Q: The target is Activator of Hsp90 ATPase homologue 1/2-like C-terminal domain-containing protein, from Hyphomicrobiales.

Target sequence: MTIHQEVHFKGTPKDIYDLLLNSARFQAMTGGRSAHISTHEGGEVSMFGGDIEARNVELVPNRRIVQTWRSRAWPEGIFSIVRFELQADGTGTRLVFDQNGYPQATHHMLEDGWQKMYWGPMNHALKHH

Starting minibinder: SLREIIAKFPGAEILEESDDYYRLRVGDKNLLVAYSESSGKLVVVVTRPGKPAEFVQLDEEEFERYMERLLRQ

The predicted pose of the binder on its target:
Amino acid sequence: MTIHQEVHFKGTPKDIYDLLLNSARFQAMTGGRSAHISTHEGGEVSMFGGDIEARNVELVPNRRIVQTWRSRAWPEGIFSIVRFELQADGTGTRLVFDQNGYPQATHHMLEDGWQKMYWGPMNHALKHH
Amino acid sequence: SLREIIAKFPGAEILEESDDYYRLRVGDKNLLVAYSESSGKLVVVVTRPGKPAEFVQLDEEEFERYMERLLRQ
């Protein structure tokens, strides 16, 4: 099984890209849960107080972010691949999200979790910048 | 293309393939191989039990030598 989601935001592609890769902004949007996010390909990422570990695989400024992505609760060595694709859409942005390689038992938790932990908070952050 | 490059190494087991990346197994190692548009290079993330993940960026020639070395182990 795989996850595919499409979400519209009122900010520009740059706004969304920065929100996903800026440690302070990401931390603020999660209510202060620590985030340490490298802005370089190959850089390590820790989010949600260390509950989520990632590594940047491909970074195309303002257009694409690809990361390995795993919960620390997953078996050692198991990671998914997530892709955030950003497309200008009028005065806003359409984000096309794909995730593969997660433990299949976690499918529904992850599918709901992206809205709750990413899209919702991101949308709220963009309104109150 | 990434497909053409990976096809050169039939000794690597393909665990997952897409237009954007491949997951491979070589011995006890799992590889994620992707193309980076920004760098113009291949990106390889290597994992194995009990070891930290490694990240390397390689041009096609370097990747071929890298894969040849791994497949000889």

A: All structures here are computed, and each change in binding reflects how a prediction model scores the interface, with nothing measured.

Q: How does the binder mutant Ala34→Ile/Ser38→Trp fare?

A: It underperforms in silico, so the starting design remains the incumbent, the one each mutant is built on and compared with. Ile34, on strand 3, packs against target Val57 and Ile81, and the loop's Trp38 reaches target Val60. However, Ser38's hydrogen bond to the target Leu59 backbone goes, as does binder Ser36's to target Glu41. The added packing may not repay those losses.

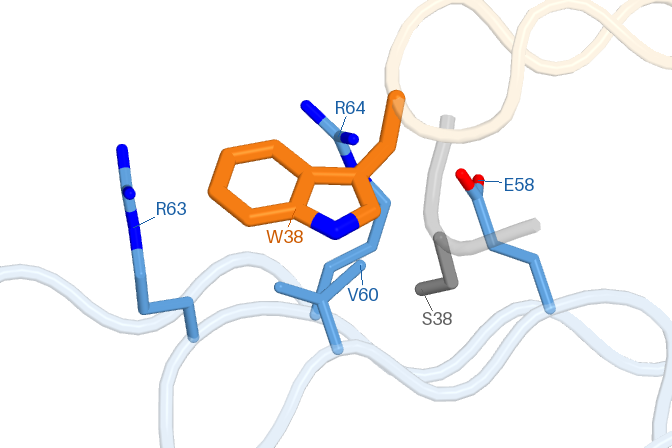
Ser38→Trp, with the old side chain gray, the new one orange, and target Glu58, Val60, Arg63 and Arg64 blue. Throughout, dashed lines are the polar contacts of just the one model drawn; the description keeps to bonds found in a majority of the models.

Q: What about Tyr35→Pro/Glu37→Asp?

A: The pair is predicted to be neutral and is not kept. The pose shifts, and Pro35 makes a backbone hydrogen bond to target Arg83, while the shorter Asp37 loses Glu37's salt bridges to target Arg63 and Arg64. Gains and losses seem to cancel.

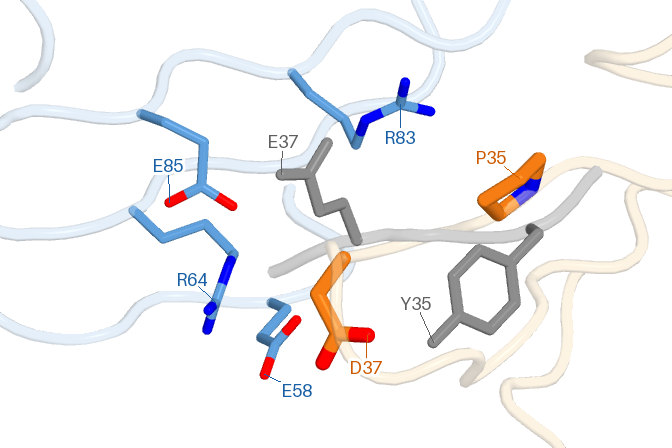
Tyr35→Pro/Glu37→Asp with target Glu58, Arg64, Arg83 and Glu85.

Q: And Arg23→His/Ala34→Ile?

A: Predicted affinity falls. Arg23, on strand 2, lies against target Phe79 and hydrogen-bonds to its backbone, whereas histidine holds no lasting contact, perhaps for lack of reach. Ile34 again meets target Val57 and Ile81, but either substitution could be responsible.

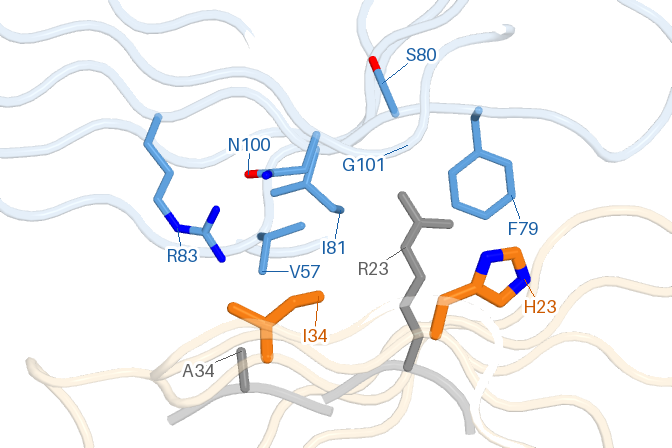
Arg23→His/Ala34→Ile with target residues including Val57, Phe79 and Ile81.

Q: What does Ser36→Thr/Ser38→Tyr do?

A: It is predicted to impair binding severely. Thr36, on strand 3, keeps a hydroxyl yet loses serine's hydrogen bond to target Glu41, possibly because its branched side chain fits poorly. Tyr38 trades the bond to the target Leu59 backbone for contact with neighbouring Val60.

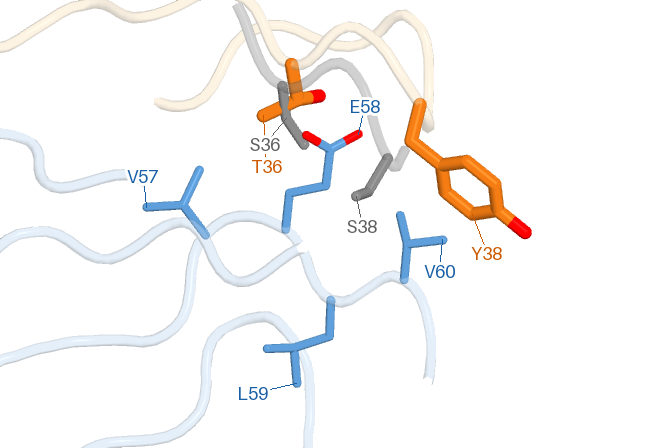
Ser36→Thr/Ser38→Tyr beside target Val57, Glu58, Leu59 and Val60.

Q: How does Asp19→Pro/Tyr35→Leu compare?

A: It is superior by the score and becomes the incumbent. Direct contacts do not explain this: Pro19, in a loop, has no steady partner, and Leu35 only grazes target Val57. The pose shifts, though. Binder Tyr21 now packs against target Asn100 and Gly101, and binder Arg23 gains a hydrogen bond to that glycine's backbone. The benefit may come from reseating the binder's sheet.

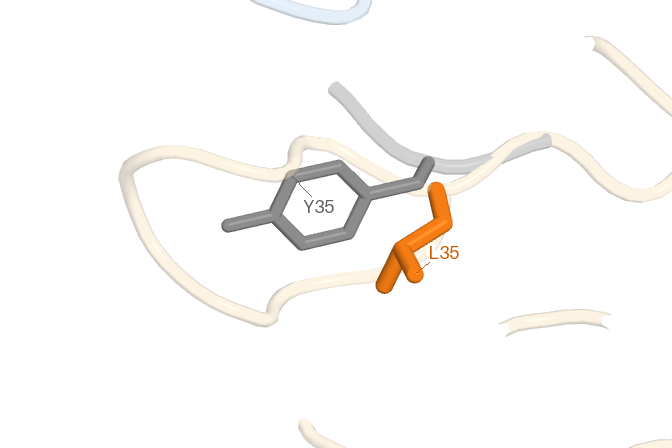
Tyr35→Leu, with no target residue near enough to draw.

Q: What happens with Ser36→Arg/Ser39→Lys?

A: Predicted affinity falls sharply. In the incumbent, both serines hydrogen-bond to target Glu41. Their replacements form salt bridges with it, but binder Ala34 loses its packing against target Val57, and binder Ser38 against target Glu58. Long side chains may spoil the close fit despite their complementary charge.

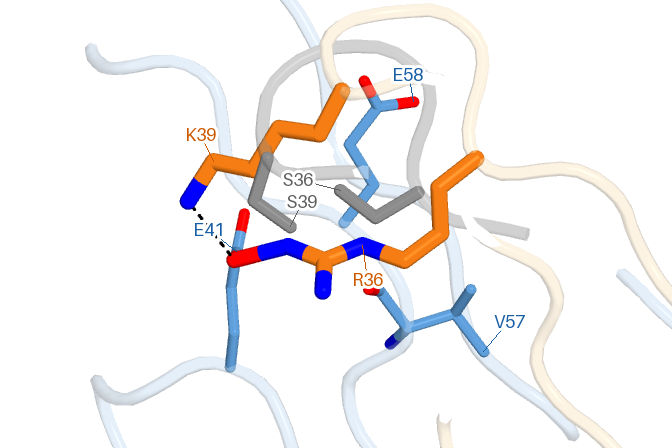
Ser36→Arg/Ser39→Lys with target Glu41, Val57 and Glu58.

Q: And with Tyr21→Lys/Leu32→Ile?

A: This is predicted to be strongly deleterious, and no reliable bound arrangement emerges. In the incumbent, Tyr21 on strand 2 covers target Ile81, Asn100 and Gly101, while Leu32 on strand 3 touches target Phe79. A flexible, charged lysine is plausibly a poor substitute for the ring, though isoleucine's different branching could also matter.

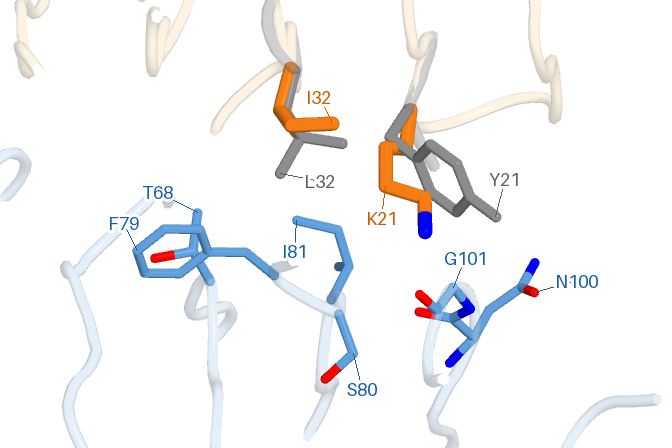
Tyr21→Lys/Leu32→Ile with target residues including Phe79, Ile81, Asn100 and Gly101.

Q: What is the result for Ala7→Arg/Leu42→Ile?

A: It is inferior by the score. Neither position 7 in helix 1 nor position 42 on strand 4 steadily touches the target, before or after, so the contacts offer no explanation.

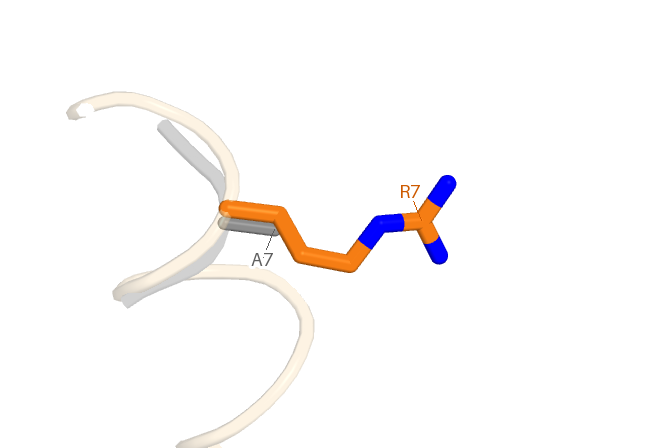
Ala7→Arg, with no target residue within drawing distance.

Q: How about Arg23→Leu/Val45→Trp?

A: It underperforms badly in silico, and the binder cannot be placed with confidence. Leucine's side chain cannot make Arg23's hydrogen bonds to the target backbone at Phe79 and Gly101. Val45, on strand 4, rests against that same Phe79, where tryptophan may be too large.

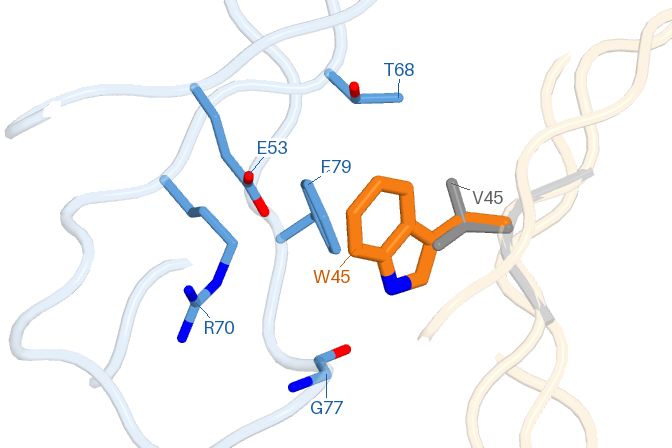
Val45→Trp with target Glu53, Thr68, Arg70, Gly77 and Phe79.

Q: Where does Ser36→His/Phe55→Leu land?

A: It is far inferior by the score. His36 retains a hydrogen bond to target Glu41, but binder Ala34 again loses target Val57, suggesting crowding, and binder Asp20 loses its salt bridge to target Arg83. On strand 5, Leu55 touches target Gly42 and Arg55 but gives up the ring's contact with target Phe79.

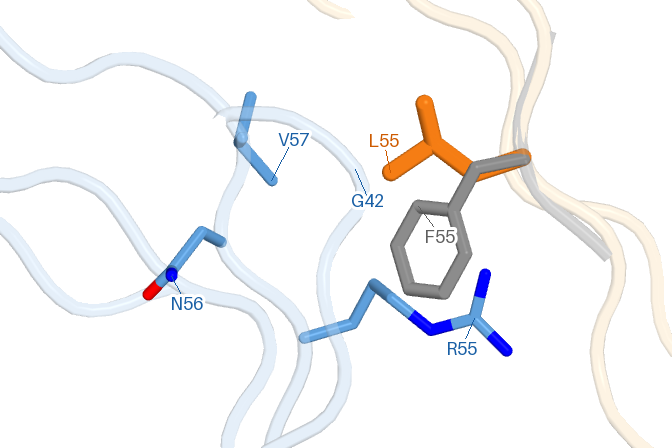
Phe55→Leu beside target Gly42, Arg55, Asn56 and Val57.

Q: What comes of Glu37→Gln/Gln57→Gly?

A: The pair is predicted to impair binding. Gln37 keeps the backbone hydrogen bond to target Glu58 and removes a nearby like charge, which ought to help. Gly57 loses only glancing contact with target Glu41 and Gly42. The contacts explain little, although glycine might loosen strand 5.

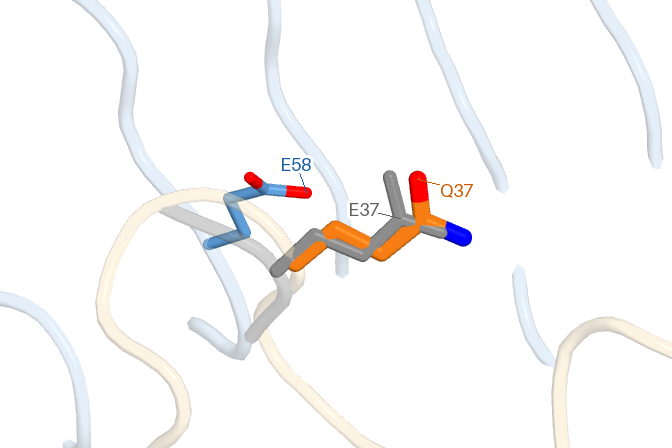
Glu37→Gln next to target Glu58.

Q: And Asp20→Arg/Thr47→Tyr?

A: Predicted affinity falls. Reversing the charge at loop position 20 replaces a salt bridge to target Arg83 with one to target Glu58, and brings a positive charge near target Arg64. Tyr47, on strand 4, adds a hydrogen bond to target Thr68 and contact with target Phe79, which binder Ala53 loses. Repulsion or displaced packing may outweigh the gains.

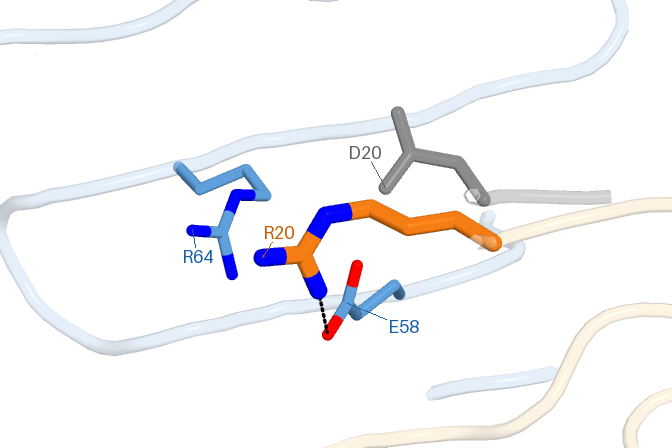
Asp20→Arg with target Glu58 and Arg64.

Q: What does Leu35→Val/Glu37→Arg change?

A: Predicted affinity is about level, and the incumbent stays. Valine skims target Val57 as leucine does, and Arg37 preserves the backbone hydrogen bond to target Glu58. A bond made through the main chain may explain why the charge reversal is tolerated.

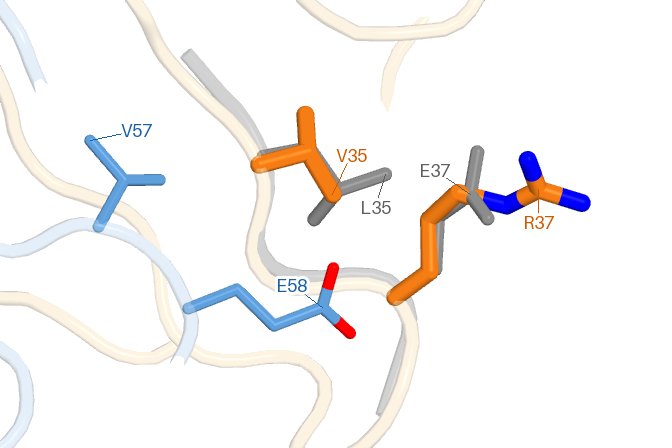
Leu35→Val/Glu37→Arg beside target Val57 and Glu58.

Q: How does Ser36→Lys/Gln57→Tyr fare?

A: It is predicted to be highly deleterious. Lys36 forms a salt bridge with target Glu41, and Tyr57 hydrogen-bonds to the target backbone at Asn56 and Val57. Yet binder Ser39 loses its bond to that glutamate, and binder Ala34 loses its packing, again pointing to limited room at position 36.

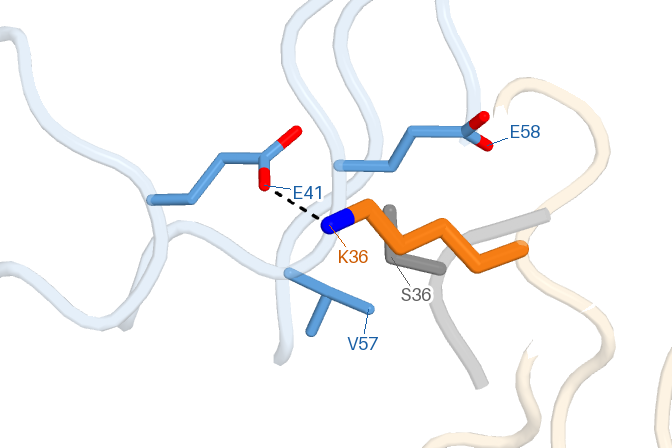
Ser36→Lys with target Glu41, Val57 and Glu58.

Q: What about Arg23→Gln/Gln57→Leu?

A: Predicted affinity falls steeply. Gln23 merely brushes target Ile78 and Phe79, without arginine's hydrogen bonds to the backbone, and Leu57 hardly reaches target Glu41. The lost bonds are the likelier cause, suggesting that polarity alone is insufficient at position 23.

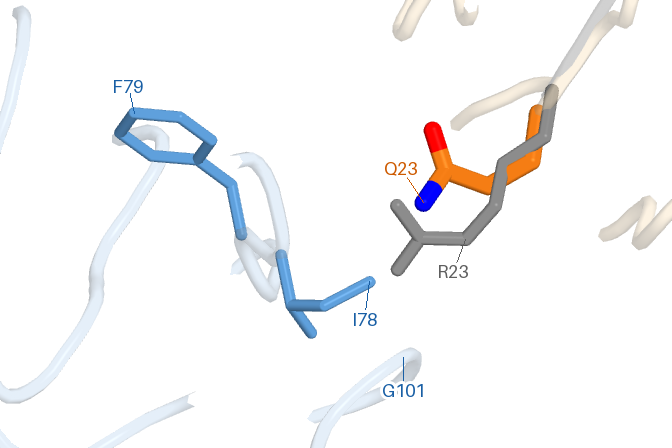
Arg23→Gln with target Ile78, Phe79 and Gly101.

Q: And Ser38→Tyr/Gln57→His?

A: This mutant outperforms the incumbent in silico and replaces it. Tyr38 keeps the backbone hydrogen bond to target Glu58 and spreads its ring along target Leu59, Val60 and Pro61, a largely nonpolar stretch. His57 turns a glancing contact into packing against target Glu41 and Gly42, with a hydrogen bond to the glutamate's backbone. Either could supply the gain. Tyr38's earlier poor showing may reflect its partner Thr36 or the different pose.

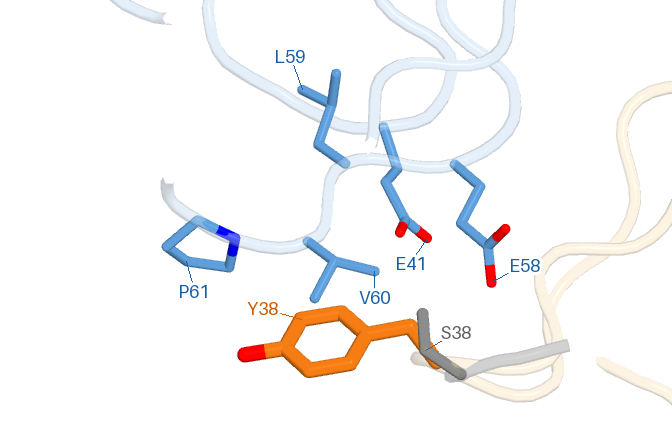
Ser38→Tyr with target Glu41, Glu58, Leu59, Val60 and Pro61.

Q: How does Val45→Ile/Phe55→Lys compare?

A: It is predicted to be neutral and is not carried forward. Ile45 keeps contact with target Phe79 and adds target Thr68. Lys55 lies against target Arg55 and Phe79 much as phenylalanine does, presumably through its hydrocarbon stem, and forms a salt bridge with target Glu53. The extra contacts bring no evident advantage.

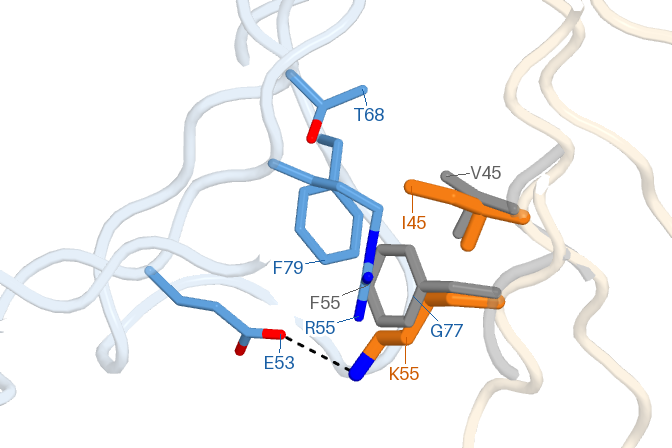
Val45→Ile/Phe55→Lys with target Glu53, Arg55, Thr68, Gly77 and Phe79.

Q: What happens with Arg23→His/Thr47→Tyr?

A: It is greatly inferior by the score, with no trustworthy pose to inspect. Histidine probably cannot reproduce Arg23's bonds to the target backbone, and tyrosine adds bulk where Thr47 meets target Gly77. Their separate effects are unresolved.

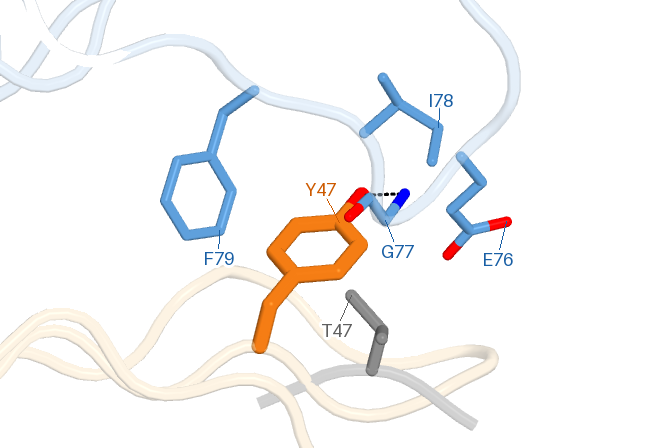
Thr47→Tyr with target Glu76, Gly77, Ile78 and Phe79.

Q: Which design is best overall?

A: The incumbent carrying Asp19→Pro/Tyr35→Leu/Ser38→Tyr/Gln57→His. It is far superior to the start by the score, and its interface is predicted with confidence.

Its sequence: SLREIIAKFPGAEILEESPDYYRLRVGDKNLLVALSEYSGKLVVVVTRPGKPAEFVHLDEEEFERYMERLLRQ

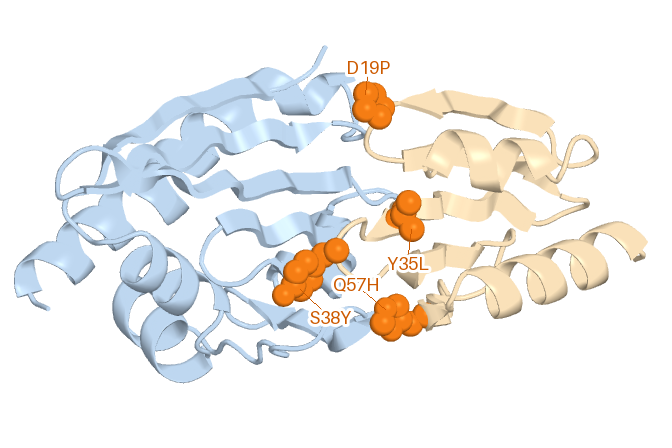
The final complex, with the target pale blue, the binder pale orange and the substituted side chains as orange spheres.

Q: What does this target want from a binder?

A: The predictions favor a sheet that covers target Val57, Phe79 and Ile81 and hydrogen-bonds to exposed target backbone. Because substitutions come in pairs, preferences at single positions are inferences.

On binder strand 2, they favor aromatic Tyr21 over target Ile81, Asn100 and Gly101, and the long hydrogen-bond donor Arg23 reaching the target backbone at Phe79 and Gly101. Nearby, acidic Asp20 pairs with target Arg83. Binder Leu32, Val45, Ala53 and Phe55 give target Phe79 nonpolar surroundings, while compact Ala34 and Val43 meet target Val57. Around target Glu41, the preferred binder partners are small, polar Ser36 and Ser39 together with His57, accompanied by Tyr38's ring along target Glu58 to Pro61. Pro19 and Leu35 may help indirectly, and binder position 37 appears permissive.

The predictions argue against replacing binder Tyr21 or Arg23, enlarging Ser36 even to gain a salt bridge, or placing isoleucine at 34 or large aromatics at 45 and 47. They favor new contacts that leave the existing close fit and backbone hydrogen bonds intact.